Mutating a minibinder against a bacteriophage protein

The target is a bacteriophage protein from Burkholderiaceae, or possibly one domain of it. Its binding site is built from helices and loops, and mixes acidic, basic and hydrophobic side chains.

Target sequence: MSLNFSIFENDFFPNGRSITDRSGIESCAVDDFFRGKRRFDITIKELKESYECDESACLTFMEPAAFSFFLPLFIKIAICDYDDAGNIPDSLVCKLHRMATGGENDWLNEVLRSYSKDQRNIIIDFLDAMSRTEWRYHAPDLAFEAARLLREKF

The starting binder, 66 residues long: MKKSKKEIYKEFHQLAFALFLSMLKDDYSGLDEFVEFMSNVDEEYRKELLPNFKEQYKEYFGKDIN

The predicted pose of the binder on its target:
């Protein structure tokens, strides 16, 4: 599977905006780790070696602006580094599925407000790929359903 | 040997994730392992992880646990 991540700039997350609310141990760890780094300079190796908590949970602690900014990084890791990514692909599929099923519809709209159609299609293409891939704990039907629902909303 | 912080958080998320996926299919076979894990972690982790689990349950199922 080859996805075009060049449609997302390799830039810094804005210094004045919150990555997380720093409400707990993991949200503080996410905020500390991701701040001051370019989007795609972060690697699975760096996450495994230097992030102090579970790398598969990072996105779940992010405020909407940070979530939309770092989502392409985690999709890229899930596709390009699948064998080293641990539970990242599973976590992405489940989070996107929850967003697609209406439990987080306002969150979905806020996260994706700035995404172009081509950028939104990266999400669909990722889910289509995961619907065909056997990976730990994933249900291909969750990825398939999420892709179907998001096509309707995009 | 005492588990590292990273190992505790990774094990928590793996067990919770596997449990939620099975529960979506009405399968609760992972619950005993999850409860045993939560009973054995230090209190400082349990105080954060149990609310985290309950919040994730609400996100998966749209309702509070119990």
């Amino acid at each position: 599977m080859s996805l075009n991540f060049s449609i997302f700039e390799n830039d810094f997350f804005p210094n004045g905006r919150s990555i997380t609310d720093r409400s707990g141990i993991e949200s503080c760890a996410v905020d500390d780790f991701f701040r001051g780094k370019r989007r795609f300079d972060i690697t699975i190796k760096e996450l495994k070696e230097s992030y102090e908590c579970d790398e598969s949970a990072c996105l779940t602690f992010m405020e909407p602006a940070a979530f939309s900014f770092f989502l392409p990084l985690f999709i890229k890791i899930a596709i390009c580094d699948y064998d080293d990514a641990g539970n990242i692909p599973d976590s992405l599929v489940c989070k996107l599925h929850r967003m697609a099923t209406g439990g987080e519809n306002d969150w979905l709209n806020e996260v994706l407000r700035s995404y172009s159609k081509d950028q939104r299609n990266i999400i669909i293409d990722f889910l289509d790929a995961m619907s065909r891939t056997e990976w730990r704990y994933h249900a291909p039907d969750l990825a398939f359903e999420a892709a179907r629902l998001l096509r309707e909303k995009f | 040997m005492k588990k590292s912080k990273k190992e505790i958080y990774k094990e928590f998320h793996q067990l919770a994730f596997a449990l939620f996926l099975s529960m979506l299919k009405d399968d609760y076979s992972g619950l005993d392992e999850f409860v045993e894990f939560m009973s054995n972690v230090d209190e400082e982790y349990r105080k954060e992880l149990l609310p985290n689990f309950k919040e994730q349950y609400k996100e998966y199922f749209g309702k509070d646990i119990n």

The binder's first helix runs past the target's Glu52 to Glu55 stretch toward Tyr137, while its third helix reaches the target's Ile25 and Arg98. Nothing here is measured in a lab: all structures and binding effects are computed predictions. Each round mutates the working design, meaning the best one so far, and is compared with it.

1. Q: The binder's Glu59, in helix 3, forms a salt bridge with the target's Arg98 and sits near its Glu104. Which is predicted to bind more strongly, E59D or the working design? A: Neither; they look equivalent. Asp59 trades the salt bridge for a backbone hydrogen bond to Arg98, so that particular bridge seems dispensable. Glu59 stays.

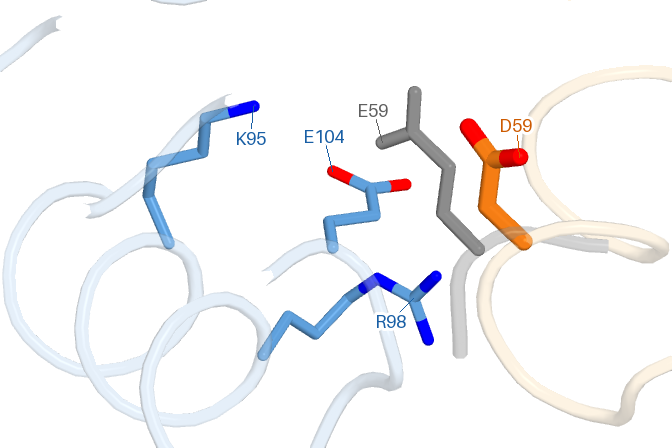
E59D beside the target's Lys95, Arg98 and Glu104, with the old side chain in gray, the new one in orange and the target's residues in blue. These views use one predicted model apiece and draw its polar contacts as dashes; a bond that most other predictions lack is treated as absent in the text.

2. Q: The binder's Tyr9, in helix 1, rests against the target's Ile25, Glu26 and Cys53. Is the Y9N variant predicted to be worse at binding? A: Yes, worse. Asn9 makes hydrogen bonds to Glu26 and the Asp54 backbone but does not reach Ile25. The new bonds probably cannot replace the ring's broad packing.

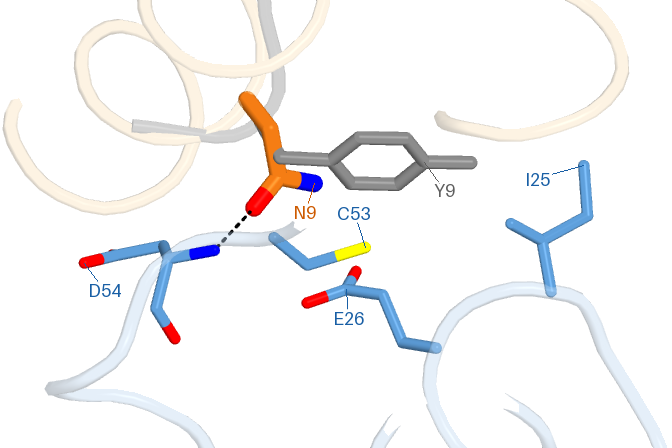
Y9N with the target's Ile25, Glu26, Cys53 and Asp54.

3. Q: In the binder's helix 1, Lys5 touches the target's Ile25 and Cys53 and pairs with its Glu52, Gln14 grazes its Asn87, and Phe17 lies against its Asp90, Cys94 and Tyr137. Is predicted binding preserved, improved or reduced following K5Q, Q14D and F17L together? A: Improved, and all three are carried forward. Gln5 keeps the Cys53 contact, Asp14 hydrogen-bonds to Asn87, and Leu17 touches Asn87. With so much packing lost, the contacts do not readily explain the gain, and no single mutation can take the credit.

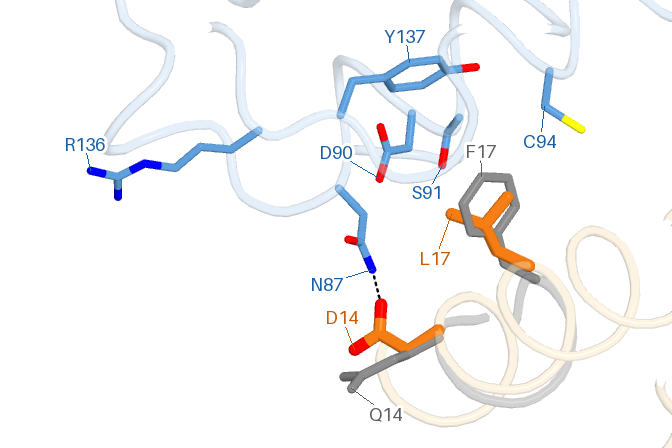
F17L and Q14D with the target's Asn87, Asp90, Cys94 and Tyr137.

4. Q: The binder's Tyr60, in helix 3, leans on the target's Cys94 and Arg98. True or false: Y60F is expected to outperform the working design. A: False, the two tie. Phe60 keeps Cys94 and lets go of Arg98, suggesting that the hydroxyl adds little. Tyr60 stays.

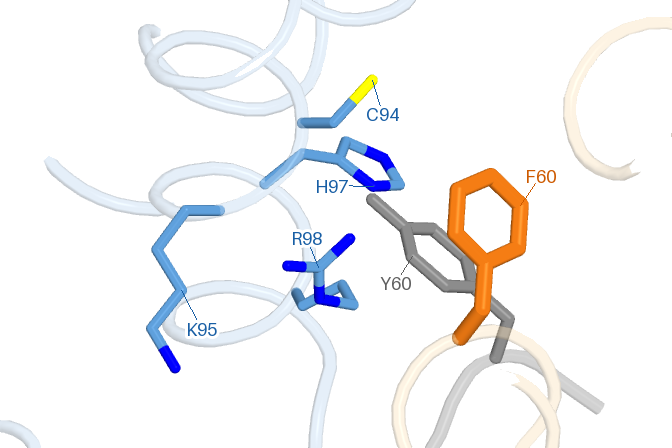
Y60F near the target's Cys94 and Arg98.

5. Q: The binder's Tyr9 still covers the target's Ile25, Glu26 and Cys53. Does Y9R raise, lower or preserve predicted binding? A: It lowers it. Arg9 touches Glu26 and Cys53 but loses Ile25. A positive charge looks sensible beside an acid, yet the flexible chain appears a poor substitute for a ring.

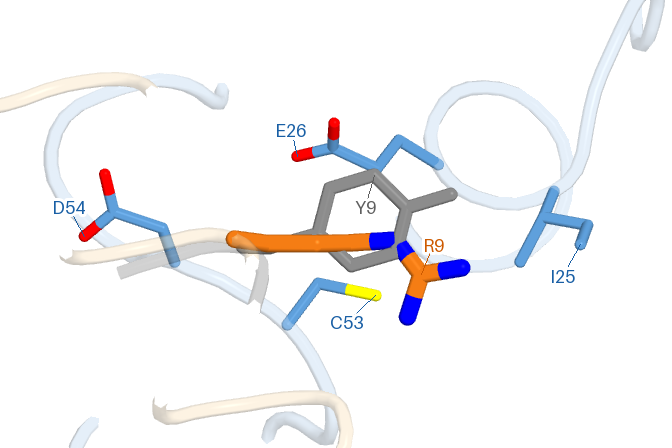
Y9R with the target's Ile25, Glu26, Cys53 and Asp54.

6. Q: The binder's Asp14 hydrogen-bonds to the target's Asn87 and sits near the like charge of its Asp54. What does D14L do to predicted binding? A: Essentially nothing. Leu14 only brushes Asn87, and losing the hydrogen bond may be offset by removing the repulsion. Asp14 stays.

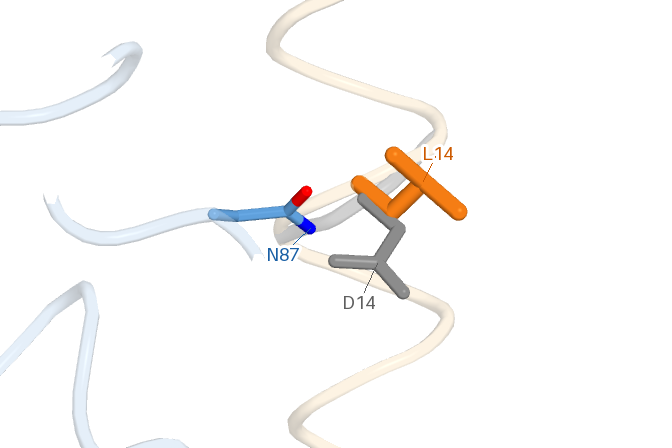
D14L beside the target's Asn87.

7. Q: The binder's Asn52, in helix 3, makes only glancing contact with the target's Phe61. How does N52I rank against the working design in predicted binding? A: The variant appears stronger and becomes the working design. Ile52 settles against Phe61, and a branched hydrocarbon probably suits that aromatic surface better than a polar amide does.

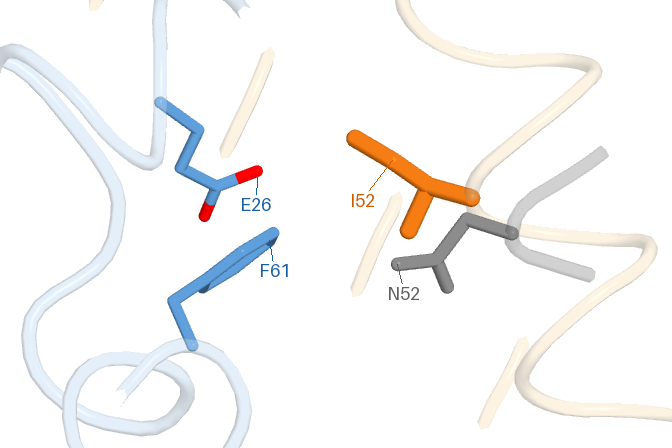
N52I with the target's Glu26 and Phe61.

8. Q: The binder's Lys6, in helix 1, hydrogen-bonds to the backbone of the target's Leu47, Tyr51 and Cys53, touches its Lys48 and Glu52, and forms a salt bridge with its Glu55. Is K6H expected to bind less well? A: Yes, it is. His6 touches Glu52 and hydrogen-bonds to Glu55, but the salt bridge and the bonds to Leu47, Tyr51 and Cys53 disappear. Histidine likely lacks the reach and charge this spot favors.

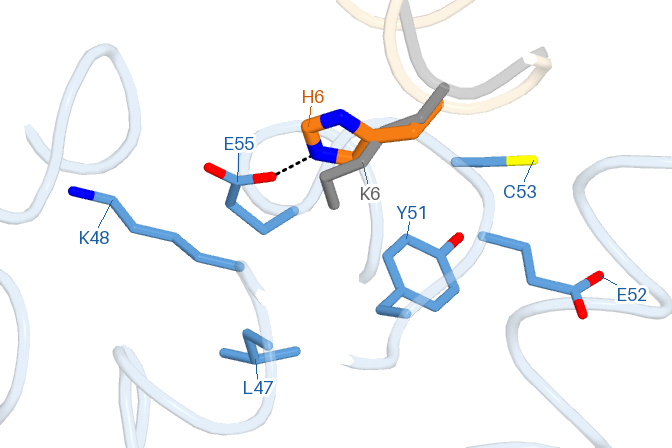
K6H with the target's Leu47, Tyr51, Glu52, Cys53 and Glu55.

9. Q: The binder's Gln5 contacts the target's Glu52 backbone and Cys53, Lys6 holds its hydrogen-bond network, and Glu59 now pairs with the target's Lys95 and Arg98. Do Q5R, K6M and E59Y together preserve, improve or reduce predicted binding? A: They reduce it greatly. Arg5 moves to Ile25, Met6 merely rests on Glu52 and Cys53, and Tyr59 lies against Thr60, Phe67 and Lys95. The salt bridges lost at positions 6 and 59 are suspects, though this round cannot separate them.

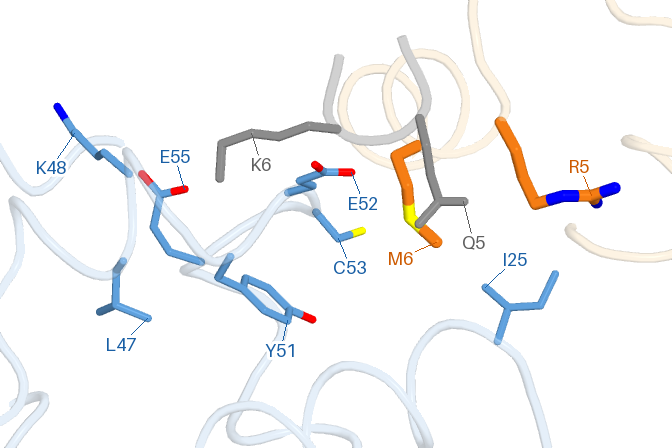
K6M and Q5R with the target's Ile25, Glu52, Cys53 and Glu55.

10. Q: The binder's Glu59 bridges to the target's Lys95 and Arg98. True or false: E59F is predicted to beat the working design. A: False, it underperforms. Phe59 finds the target's Thr60, Phe67, Lys95 and Leu108 but gives up the salt bridges. Since aspartate is tolerated here, a negative charge may matter more than extra packing.

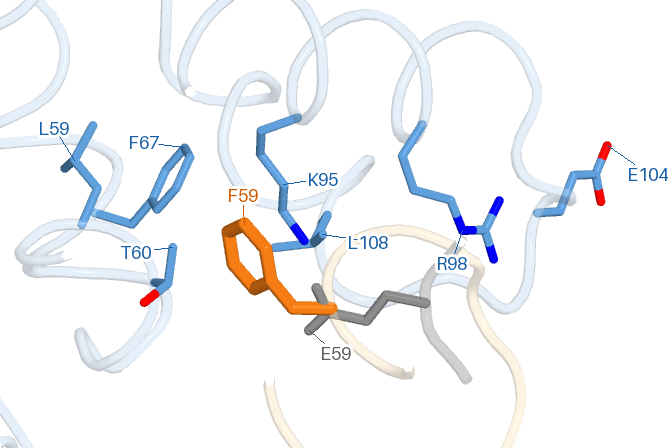
E59F among the target's Thr60, Phe67, Lys95, Arg98 and Leu108.

11. Q: With Ile52 now in the binder, its Tyr9 still sits on the target's Ile25, Glu26 and Cys53. Does Y9R raise, lower or preserve modelled binding in this setting? A: It lowers it again. Arg9 forms a salt bridge with Glu26 this time, but that apparently does not make up for leaving Ile25.

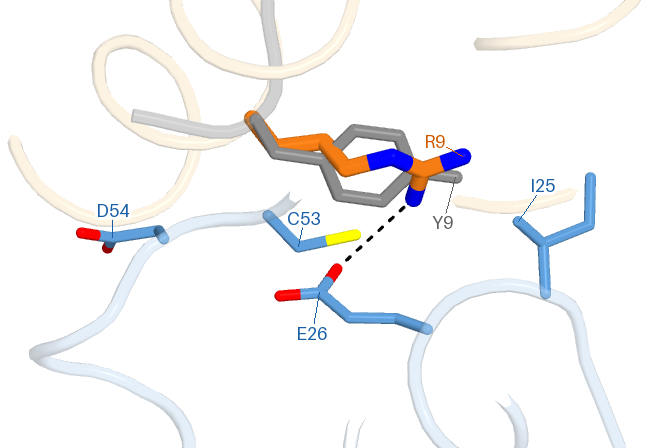
Y9R beside the target's Ile25, Glu26, Cys53 and Asp54.

12. Q: The binder's Lys6 pairs with the target's Glu55 and donates hydrogen bonds to the nearby backbone. What consequence does K6E have for predicted binding? A: Binding becomes much weaker. Glu6 retains only contact with the target's Glu52. A carboxylate cannot donate those bonds, and the neighboring acids probably repel it.

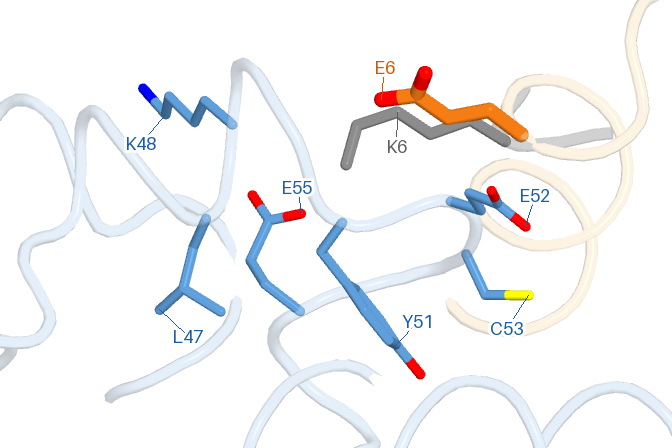
K6E with the target's Leu47, Tyr51, Glu52, Cys53 and Glu55.

13. Q: The binder's Tyr9 covers the target's Ile25, Glu26 and Cys53, Asp14 bonds to its Asn87, and Glu59 pairs with its Lys95 and Arg98. Which is predicted to bind more strongly, the working design or a variant with Y9F, D14P and E59M? A: The working design, by a wide margin. Phe9 keeps the ring's contacts, Pro14 hardly reaches the target, and Met59 touches Thr60 and Lys95 without salt bridges. The binder's Lys6 also loses part of its network. Proline may distort helix 1, but the blame cannot be pinned on one mutation.

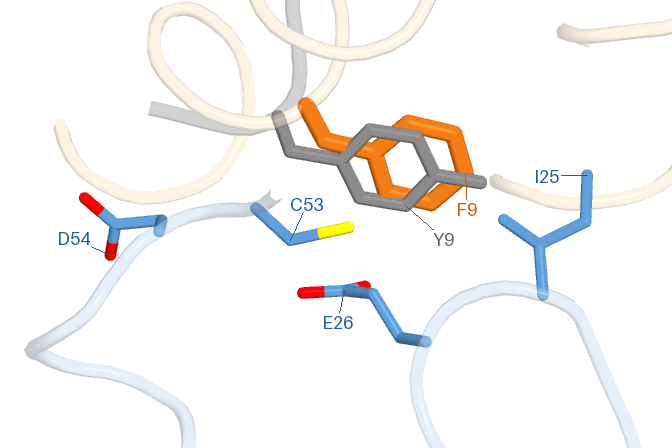
Y9F with the target's Ile25, Glu26, Cys53 and Asp54.

14. Q: The binder's Lys6 pairs with the target's Glu55, Lys10 with its Asp54 and Glu55, and Asp14 bonds to its Asn87. Is a variant with K6L, K10R and D14S predicted to be worse at binding? A: Yes, far worse. Arg10 keeps the Glu55 bridge but not the one to Asp54, and Ser14 still bonds to Asn87. Leu6 only rests on Glu52 and Cys53, making it a plausible but unproven cause.

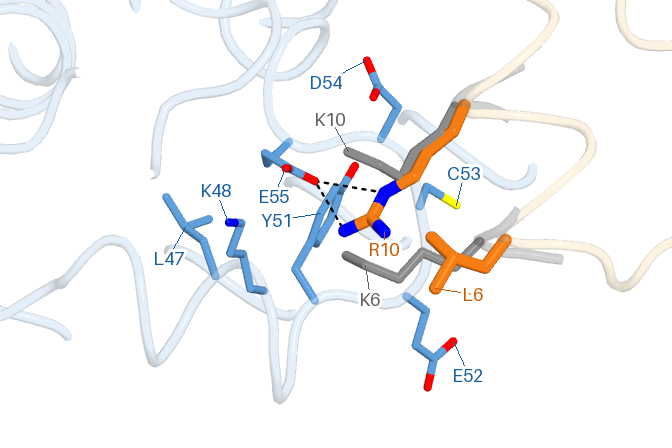
K6L and K10R with the target's Glu52, Cys53, Asp54 and Glu55.

15. Q: The binder's Lys6 reaches the target's Glu55 and the backbone of its Leu47, Tyr51 and Cys53. Is predicted binding preserved, improved or reduced following K6M alone? A: Sharply reduced. Met6 contacts only Glu52, and the binder's Lys10 loses its bridge to Asp54. Methionine is roughly lysine's size, so the charged amino group is probably what counts. This mutation alone could account for round 9.

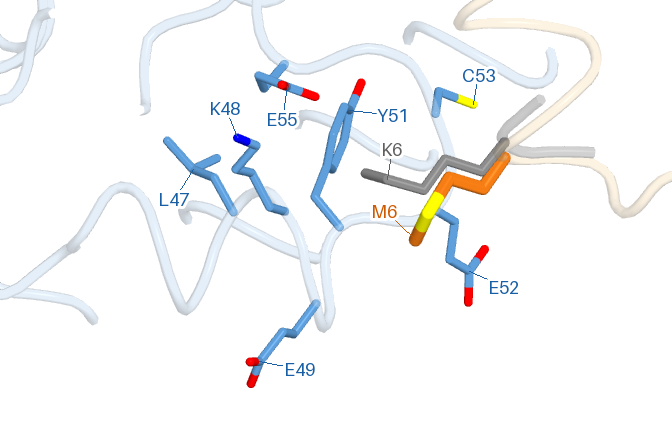
K6M with the target's Leu47, Tyr51, Glu52, Cys53 and Glu55.

16. Q: The binder's Leu17 now only skims the target's Asp90, Ser91 and Cys94. True or false: L17H is expected to outperform the working design. A: False, they are comparable. His17 just grazes Ser91, so neither side chain seems to contribute much. Leu17 stays.

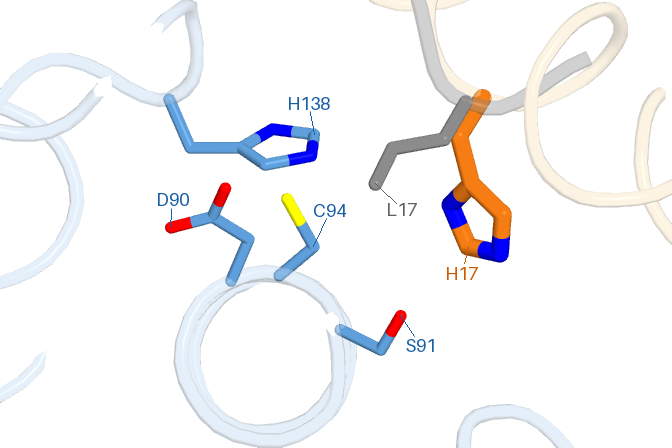
L17H near the target's Asp90, Ser91, Cys94 and His138.

17. Q: The binder's Gln5 bonds to the target's Glu52 backbone and touches its Cys53, Leu17 skims the area around its Ser91, and Ile52 rests on its Phe61. Do Q5M, L17Y and I52L together raise, lower or preserve predicted binding? A: They lower it substantially. Met5 loses the hydrogen bond but touches Glu52 and Cys53, Tyr17 brushes Ser91, and Leu52 still meets Phe61. These modest changes do not explain so large a drop.

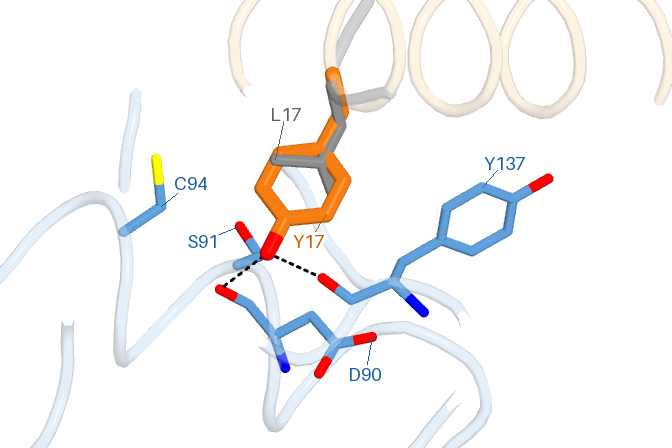
L17Y near the target's Asp90, Ser91, Cys94 and Tyr137.

18. Q: The binder's Glu48, in helix 3, touches the target's Ile25 and hydrogen-bonds to its backbone. What effect does E48D have on predicted binding? A: Binding becomes stronger, and the mutation is kept. Asp48 nestles against Gly24 and Ile25 and bonds to the backbone of Ile25 and Glu26. The shorter acid seems to fit well enough to outweigh Glu26's like charge. The binder's Tyr45 also gains contact with Ile25, and its Ala18 with Tyr137.

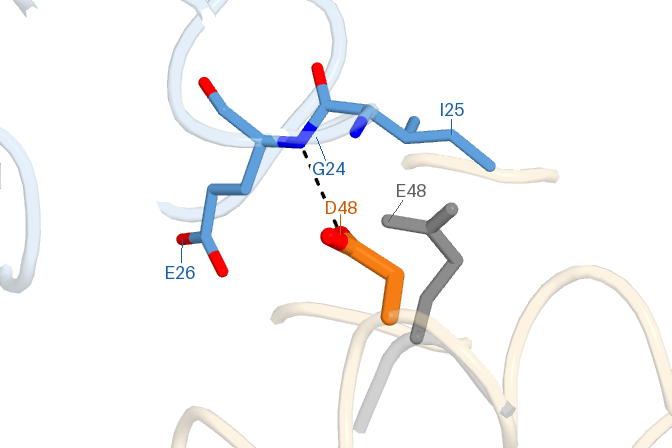
E48D with the target's Gly24, Ile25 and Glu26.

The best design overall carries K5Q, Q14D, F17L, E48D and N52I. It is predicted to bind far better than the starting design, and its interface is modelled with confidence.

Final sequence: MKKSQKEIYKEFHDLALALFLSMLKDDYSGLDEFVEFMSNVDEEYRKDLLPIFKEQYKEYFGKDIN

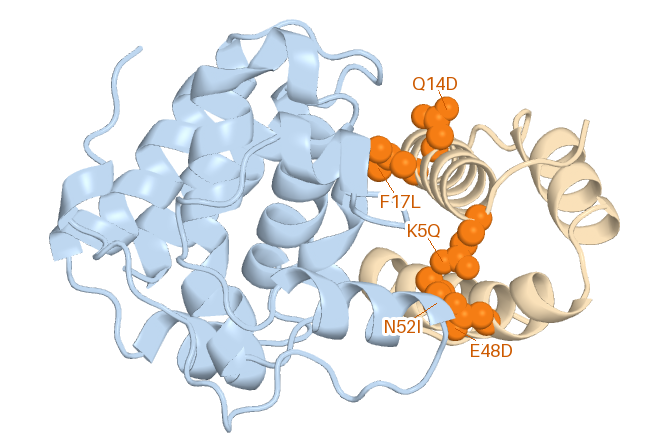
The whole final complex, with the target in pale blue, the binder in pale orange and the side chains that differ from the start as orange spheres.

So what does this target want? Above all, the predictions favor lysine at binder position 6, supplying a charge for the target's Glu55 and hydrogen bonds for the surrounding backbone. They also favor tyrosine at 9 to cover the target's Ile25 and Cys53, a short acid at 48 against its Ile25 and Glu26 backbone, isoleucine at 52 on its Phe61, and an acid at 59 near its Lys95 and Arg98. The binder's Lys10 and His13 contact the target's Asp54 from start to finish, though neither is tested alone. Binder positions 14, 17 and 60 tolerate the single swaps tried.

The predictions argue against replacing the binder's Lys6, exchanging the ring at 9 for asparagine or arginine, or trading the charge at 59 for hydrophobic bulk. Proline in helix 1 also deserves caution, though it appears only alongside other mutations.